Biochemist: Which surface does this antibody Fv cover on its target, a cupin-superfamily, mannose-6-phosphate isomerase-like protein from Enterobacterales?

The target sequence is: MNTGSLAKIALELPEVWQSLILGKVGGANIKLIKMGGPGIPDESHADFDELLVVIEGEMALIVDGQAVILKAGDFYLIPKGASHRVPPGSHGTLLLIDRA

The starting binder is: VH: QVQLVQSGAEVKKPGASVKVSCKASGYTFTDYDMHWVRQAPGQGLEWMGTIVRSNGNANYAQKFQGRVSMTRDTSTSTVYMELSSLRYEDTAVYYCARFGNEYRDPDTGQIIIDPEYWGQGTLVTVSS VL: QSVLTQPASVSGSPGQSITISCTGTSSDDVYFLDMSWYQQHPGKAPKLMIYEVSKRPSGVSSRFSGSKSGNTASLTISGLQAEDEADYYCFSYTVKYGSVFGGGTKLTVL

A model of the two together, with the target as the first chain:
Amino acid sequence: MNTGSLAKIALELPEVWQSLILGKVGGANIKLIKMGGPGIPDESHADFDELLVVIEGEMALIVDGQAVILKAGDFYLIPKGASHRVPPGSHGTLLLIDRA
Amino acid sequence: QVQLVQSGAEVKKPGASVKVSCKASGYTFTDYDMHWVRQAPGQGLEWMGTIVRSNGNANYAQKFQGRVSMTRDTSTSTVYMELSSLRYEDTAVYYCARFGNEYRDPDTGQIIIDPEYWGQGTLVTVSS
Amino acid sequence: QSVLTQPASVSGSPGQSITISCTGTSSDDVYFLDMSWYQQHPGKAPKLMIYEVSKRPSGVSSRFSGSKSGNTASLTISGLQAEDEADYYCFSYTVKYGSVFGGGTKLTVL
């Protein structure tokens, strides 16, 4: 049986913002990330959308110049081509779904 | 060499409109947002809005919503800011700016730090 | 009135250190993520001194440092020099109000 606590697994990850692939569903990667530290520089993905789901804690996010705060249970679907970055101050557990 | 060159000073009457241009060169125009910031004489900096790199749409400060329009022309690498229904308090220097960015190069994985550039400013005077 | 509050003025003598504060209001919809600091001399466009709370762009003196504690960011200028006399603005993104400059602080070097 493939089951586990996302928050507990994320706490044991060695590095913030380094993804662990939990698995693939229909060509999408399911990734787990421990949030924290200085954040993530600006990125965009021309070819795919990216779903962010905050499992625990709080994520600060700037998408196309607009600031958003995601709390536990919140999601943000970043459309392909949109610029996004994570400023310092995020913490907790993030589930990320994107394309392989 | 990155440059942002703005159109010249304008004198307008109350109730008129003004359109300021900002021509960009020295970089890939659509890779960066463009901001408009103004400064009334003796006053602080005021963010007016941003033209978003990904789609060319604009986000406006609430204060200017309904009176401002920001557009870009990718064929000439030029952004425009139009402010309508001008009032005396709209007298200001208007700047375009390409804010700095720290991003990951998708090809190499390197973190790239892009500097910030400002236009020279355009004085708009609203006078009877 | 800006949602980012700065003192109207600060002063210091050459060689001293000074700190300029930038404090956000207590609204749940206001969040200070990516604090930047700008220097502006009279008649000139602003110059970015600090981004992402504490980072310096290339060409900015290490005498300029930034920090954040809770809802307050700080710009510290050590070894104060006459050319540091200028206006200083904080800048950040907010959830409710978009991008915002602080009201500005005039630094006088005595």

Structural biologist: It covers the target's strand residues from Glu58 to Ile69, the Asp64 turn between them, and loops bearing Asp42, Ser83 and Arg85. Binder residues are labelled heavy or light and numbered sequentially along each chain. Every structure here is modelled, and every binding effect is predicted from those models, not measured.

Biochemist: Light Asp34 forms a salt bridge with the target's Arg85. What happens to binding with light D34G?

Structural biologist: It probably deteriorates sharply, and the complex cannot be modelled reliably. Glycine removes the side chain and loosens the backbone, so either lost contact or altered loop shape could be responsible.

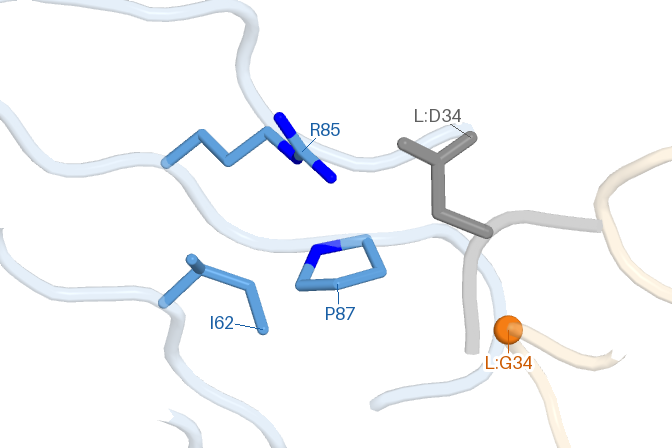
Light D34G beside target Ile62, Arg85 and Pro87, with the old side chain gray, the new orange and target residues blue. The close-ups each come from a single predicted structure, whose polar contacts are dashed; the text goes by what most predictions agree on, which may be fewer bonds.

Biochemist: Heavy Arg53 pairs with target Asp42 and hydrogen-bonds to Ser83, while heavy Asn59 hydrogen-bonds to target Gln66 and the Asp64 backbone. Would I regret ordering heavy R53I+N59H?

Structural biologist: Probably; predicted binding gets much worse, with no dependable placement. Isoleucine cannot make arginine's polar contacts, and histidine has a different geometry from asparagine, but their effects cannot be separated here.

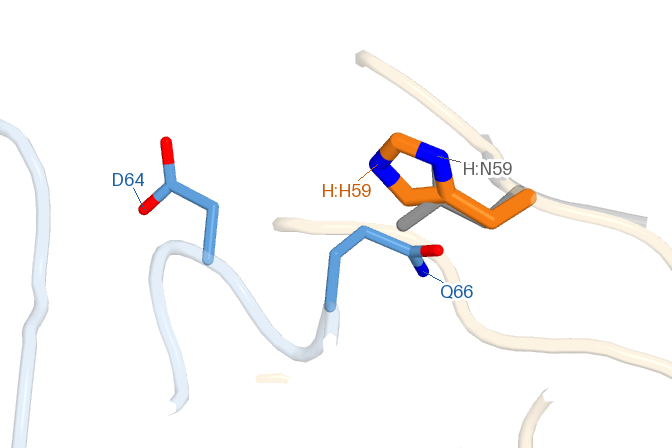
Heavy N59H with target Asp64 and Gln66.

Biochemist: Heavy Ser54 hydrogen-bonds to target Asp64, and light Tyr93 rests against target Ile62 and Gly65. Does heavy S54N + light Y93F bind better or worse than the parent sequence?

Structural biologist: Far worse, by prediction, and its position is uncertain. Asparagine may be too long for serine's hydrogen bond, or the tyrosine hydroxyl may be missed; either replacement could be to blame.

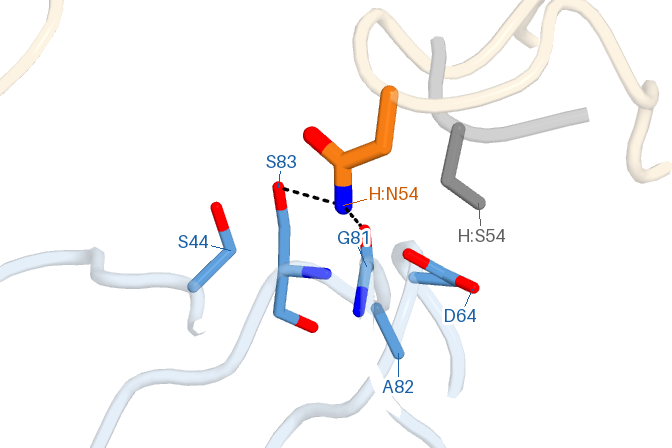
Heavy S54N among target Ser44, Asp64, Gly81, Ala82 and Ser83.

Biochemist: Heavy Val52 lies against target Asp64. What does heavy V52I do?

Structural biologist: Binding probably stays level. Isoleucine meets the same residue, so the extra carbon seems to fit without adding anything. The parent sequence stays.

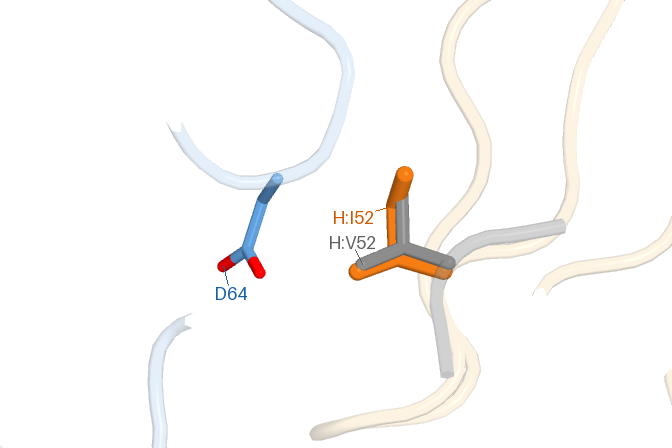
Heavy V52I next to target Asp64.

Biochemist: Light Val95 sits along target Ala67, Val68 and Ile69. Is light W at that position, V95W, an order I'd regret?

Structural biologist: Probably; binding is expected to fall steeply. No trustworthy arrangement emerges, perhaps because the indole is too bulky to lie against that strand.

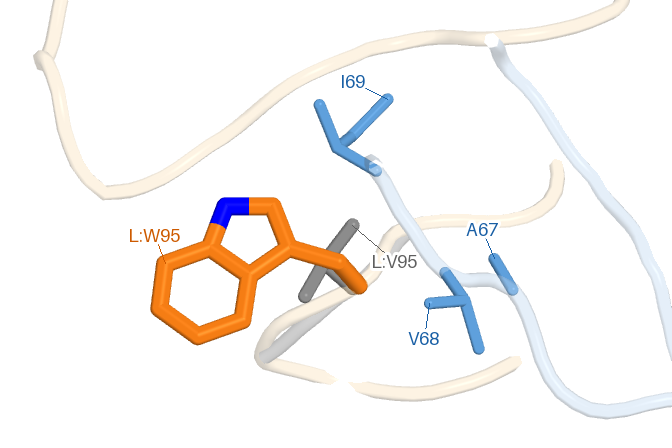
Light V95W with target Ala67, Val68 and Ile69.

Biochemist: I'm considering light D34G+V95T, changing both the partner of target Arg85 and that valine on the strand. Better or worse?

Structural biologist: Worse; predicted binding drops, and the contacts remain unresolved. The loss is milder than with light D34G alone, hinting that threonine compensates in part.

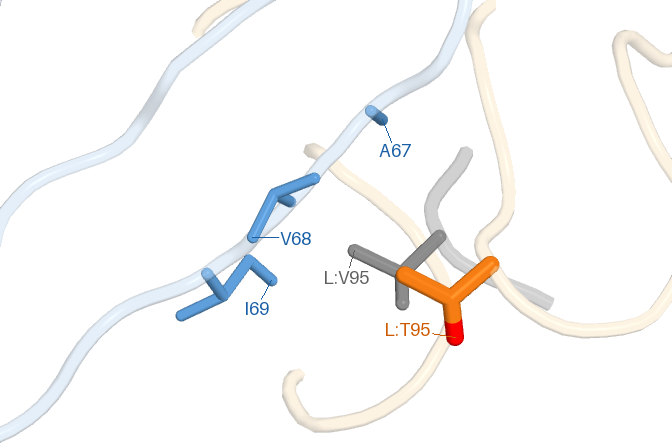
Light V95T alongside target Ala67, Val68 and Ile69.

Biochemist: Back at heavy Val52, against target Asp64, what happens with V52H?

Structural biologist: Binding probably deteriorates greatly, with no convincing model of the complex. A flat, polar ring may fit poorly where a compact branched side chain sits.

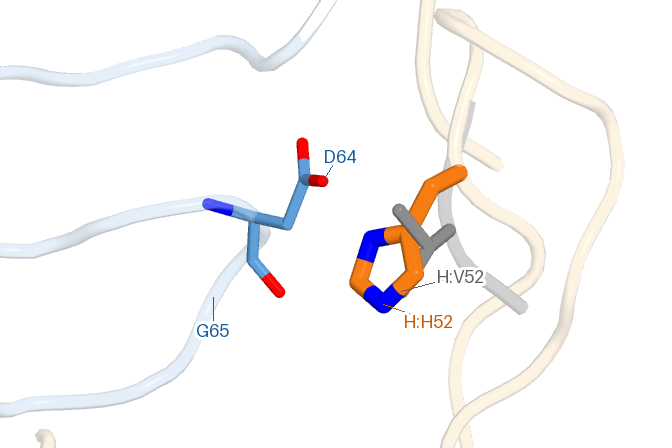
Heavy V52H near target Asp64 and Gly65.

Biochemist: Light Tyr93 covers target Ile62 and Gly65. Would I regret light Y93G?

Structural biologist: Probably; the computed loss is large, and the binder has no clear placement. Glycine leaves nothing to cover Ile62 and may make the binder's loop floppier.

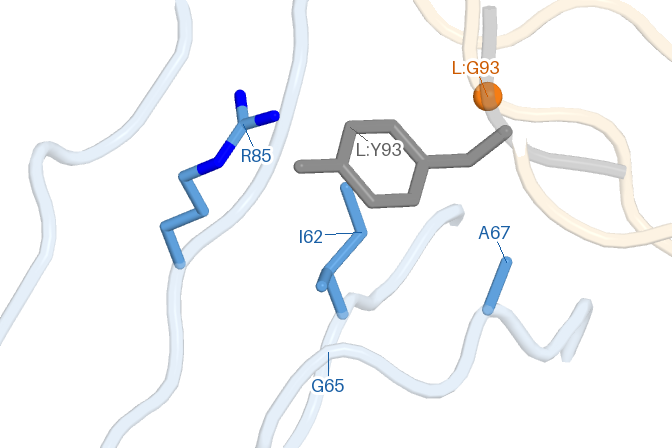
Light Y93G with target Ile62, Gly65, Ala67 and Arg85.

Biochemist: How does heavy V52Y, again replacing the valine touching target Asp64, compare with the parent sequence?

Structural biologist: Predicted binding is far worse, and the arrangement is unreliable. With isoleucine tolerated but neither ring accepted, I infer that space beside this turn is limited.

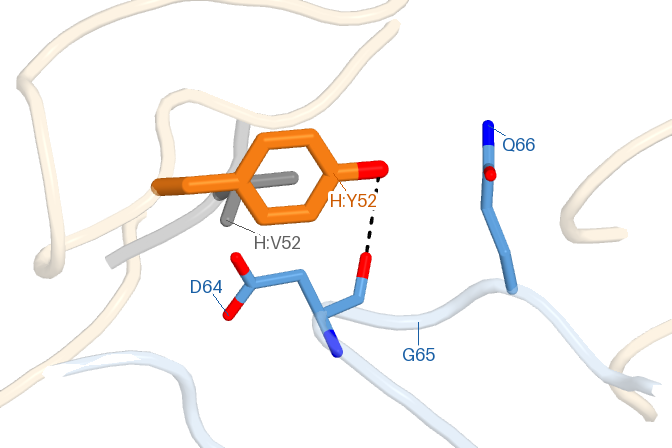
Heavy V52Y beside target Asp64, Gly65 and Gln66.

Biochemist: What happens with heavy R53Y, replacing the arginine that links target Asp42 and Ser83?

Structural biologist: Binding probably falls a long way, leaving the interface undefined. Tyrosine can hydrogen-bond, but lacks the positive charge and flexible reach that seem to suit this site.

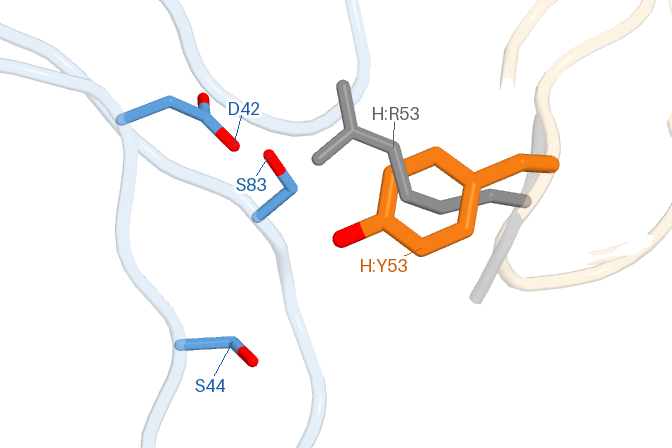
Heavy R53Y with target Asp42, Ser44 and Ser83.

Biochemist: Would I regret light V95Y, where valine contacts the target's Ala67 to Ile69 stretch?

Structural biologist: Probably; modelled binding is much weaker, without a credible fit. As with tryptophan, the ring likely needs more room than the strand allows.

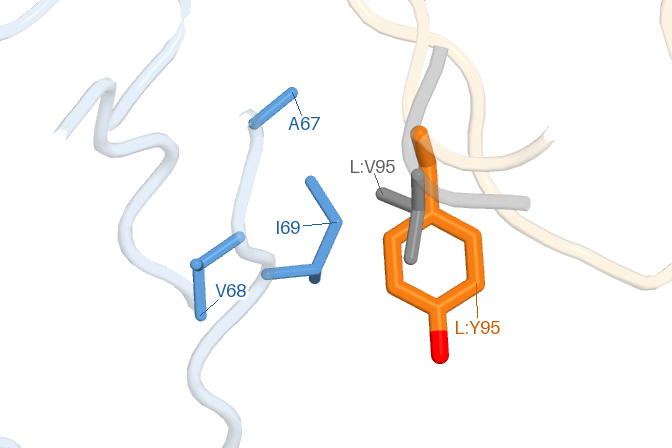
Light V95Y against target Ala67, Val68 and Ile69.

Biochemist: I'm weighing light Y93E, replacing the ring over target Ile62 and Gly65. Better or worse?

Structural biologist: Neither; the prediction is about the same, so the parent sequence stays. Glutamate touches Ile62 but not Gly65. Light Leu33 picks up target Ala67, while heavy Asn101 stops nestling against target Asp42. Glutamate's carbons may supply the cover that glycine cannot, so a ring appears optional.

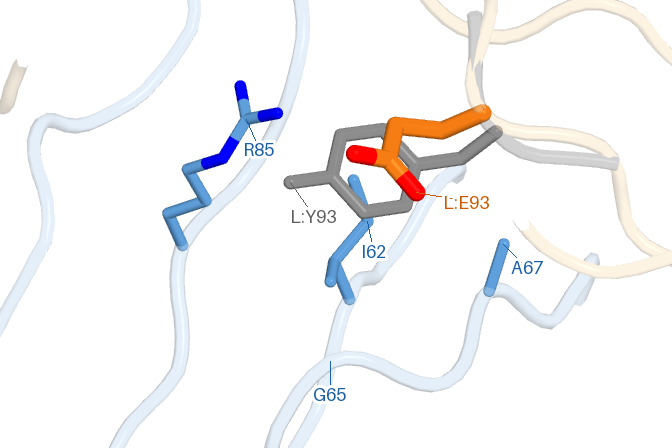
Light Y93E among target Ile62, Gly65, Ala67 and Arg85.

Biochemist: What does light D34I do, given the aspartate's salt bridge to target Arg85?

Structural biologist: Binding probably stays level, and the design is not kept. Isoleucine makes no consistent target contact. Heavy Arg53 loses its salt bridge to target Asp42 and heavy Tyr103 its contact there, while heavy Glu102 gains a backbone hydrogen bond to it. The Arg85 bridge thus looks dispensable, and glycine's problem may be loop shape.

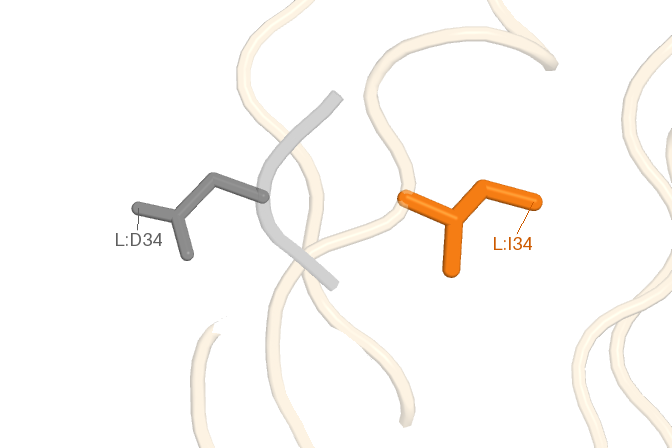
Light D34I, with the old binder laid onto the new pose and no target residue close enough to draw.

Biochemist: Heavy Asn101 touches and hydrogen-bonds to target Asp42. Is heavy N101R something I'd regret?

Structural biologist: No, it is predicted to improve binding, and this design becomes the parent sequence. Arginine forms a salt bridge with Asp42, and light Leu33 gains contact with target Ala67 and Ile69. A positive charge likely suits that carboxylate better than a neutral amide does.

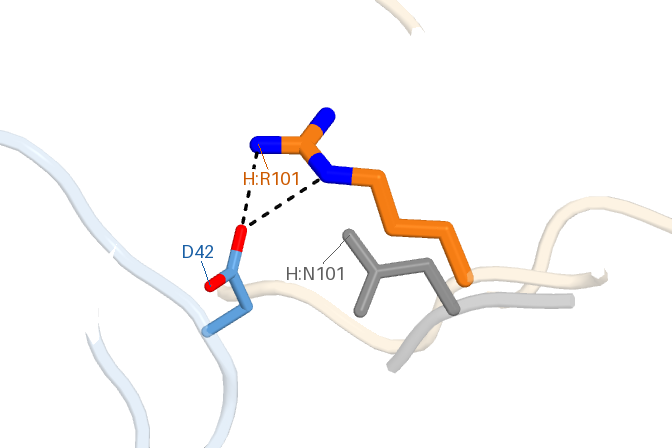
Heavy N101R with target Asp42.

Biochemist: In this parent sequence, light Val95 touches only target Ala67. Does light V95T bind better or worse?

Structural biologist: Far better, by prediction, so it is carried forward with heavy N101R. Threonine contacts target Ala67 and Val68. Light Tyr31 gains a hydrogen bond to target Lys71, light Glu52 reaches target Pro88, and heavy Arg53 settles against target Ser83. Threonine keeps valine's size while adding a hydroxyl, which may help the binder seat itself, though no hydrogen bond from it to the target appears.

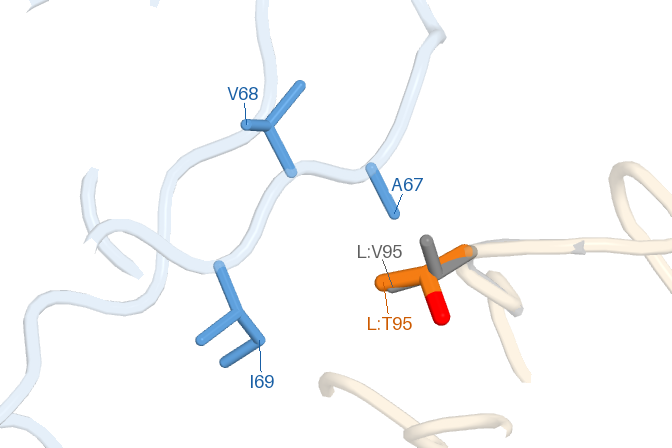
Light V95T by target Ala67, Val68 and Ile69.

Biochemist: Heavy Val52 still leans on target Asp64. What happens with heavy V52I in this background?

Structural biologist: Binding probably stays level again. Isoleucine keeps that contact, while heavy Arg53 sits less snugly on target Ser83. The added bulk apparently buys nothing, so valine stays.

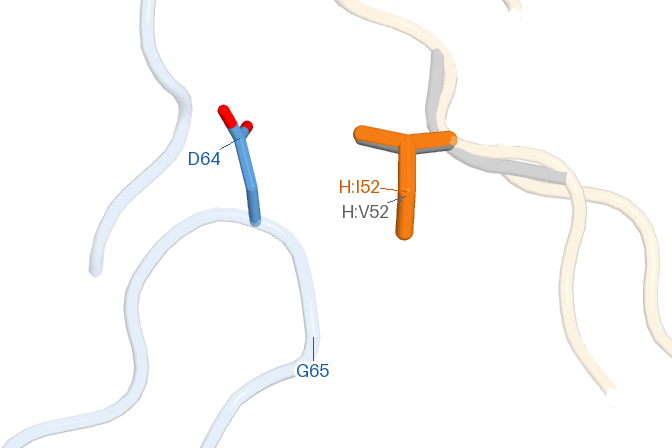
Heavy V52I with target Asp64 and Gly65.

Biochemist: Neither heavy Tyr32 nor heavy Gly100 consistently touches the target. Would I regret heavy Y32H+G100A?

Structural biologist: No, predicted binding improves, and both replacements are kept. Neither new residue holds a target contact, so the contacts don't explain the gain. Alanine might steady the loop bearing heavy Arg101, but neither replacement can be credited alone.

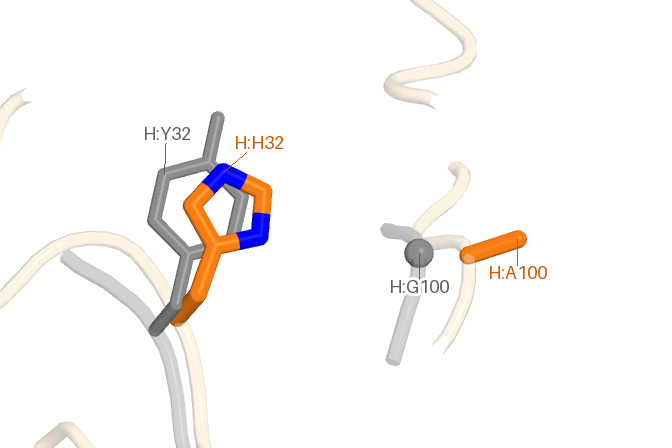
Heavy Y32H+G100A, with no target residue near enough to draw.

Biochemist: Which design comes out best overall?

Structural biologist: The one with heavy Y32H+G100A+N101R and light V95T. It is predicted to bind far better than the starting design, with a confidently modelled interface.

Its sequence is: VH: QVQLVQSGAEVKKPGASVKVSCKASGYTFTDHDMHWVRQAPGQGLEWMGTIVRSNGNANYAQKFQGRVSMTRDTSTSTVYMELSSLRYEDTAVYYCARFAREYRDPDTGQIIIDPEYWGQGTLVTVSS VL: QSVLTQPASVSGSPGQSITISCTGTSSDDVYFLDMSWYQQHPGKAPKLMIYEVSKRPSGVSSRFSGSKSGNTASLTISGLQAEDEADYYCFSYTTKYGSVFGGGTKLTVL

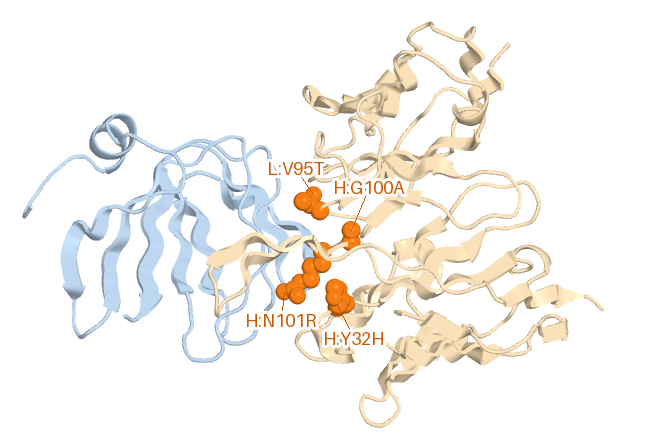
The whole final complex, with the target pale blue, the binder pale orange and side chains that differ from the start as orange spheres.

Biochemist: So what does this target want from a binder?

Structural biologist: The predictions favor positive charge around the target's Asp42, supplied by heavy Arg53 and Arg101 and supported by heavy Tyr103 and the Glu102 backbone. At the target's Asp64 turn, they favor valine or isoleucine at heavy 52. Heavy Ser54 and Asn59 provide hydrogen bonds there, though neither is tested alone.

Along the target's strands, they favor small, polar threonine at light 95, with light Leu33 and Tyr31 covering the neighboring hydrophobic surface. Light 93 seems to need a side chain that reaches target Ile62, and either tyrosine or glutamate serves. Light 34 accepts aspartate or isoleucine, so pairing with target Arg85 appears optional.

They argue against rings at heavy 52 and light 95, glycine at light 34 or 93, and giving up the arginine at heavy 53.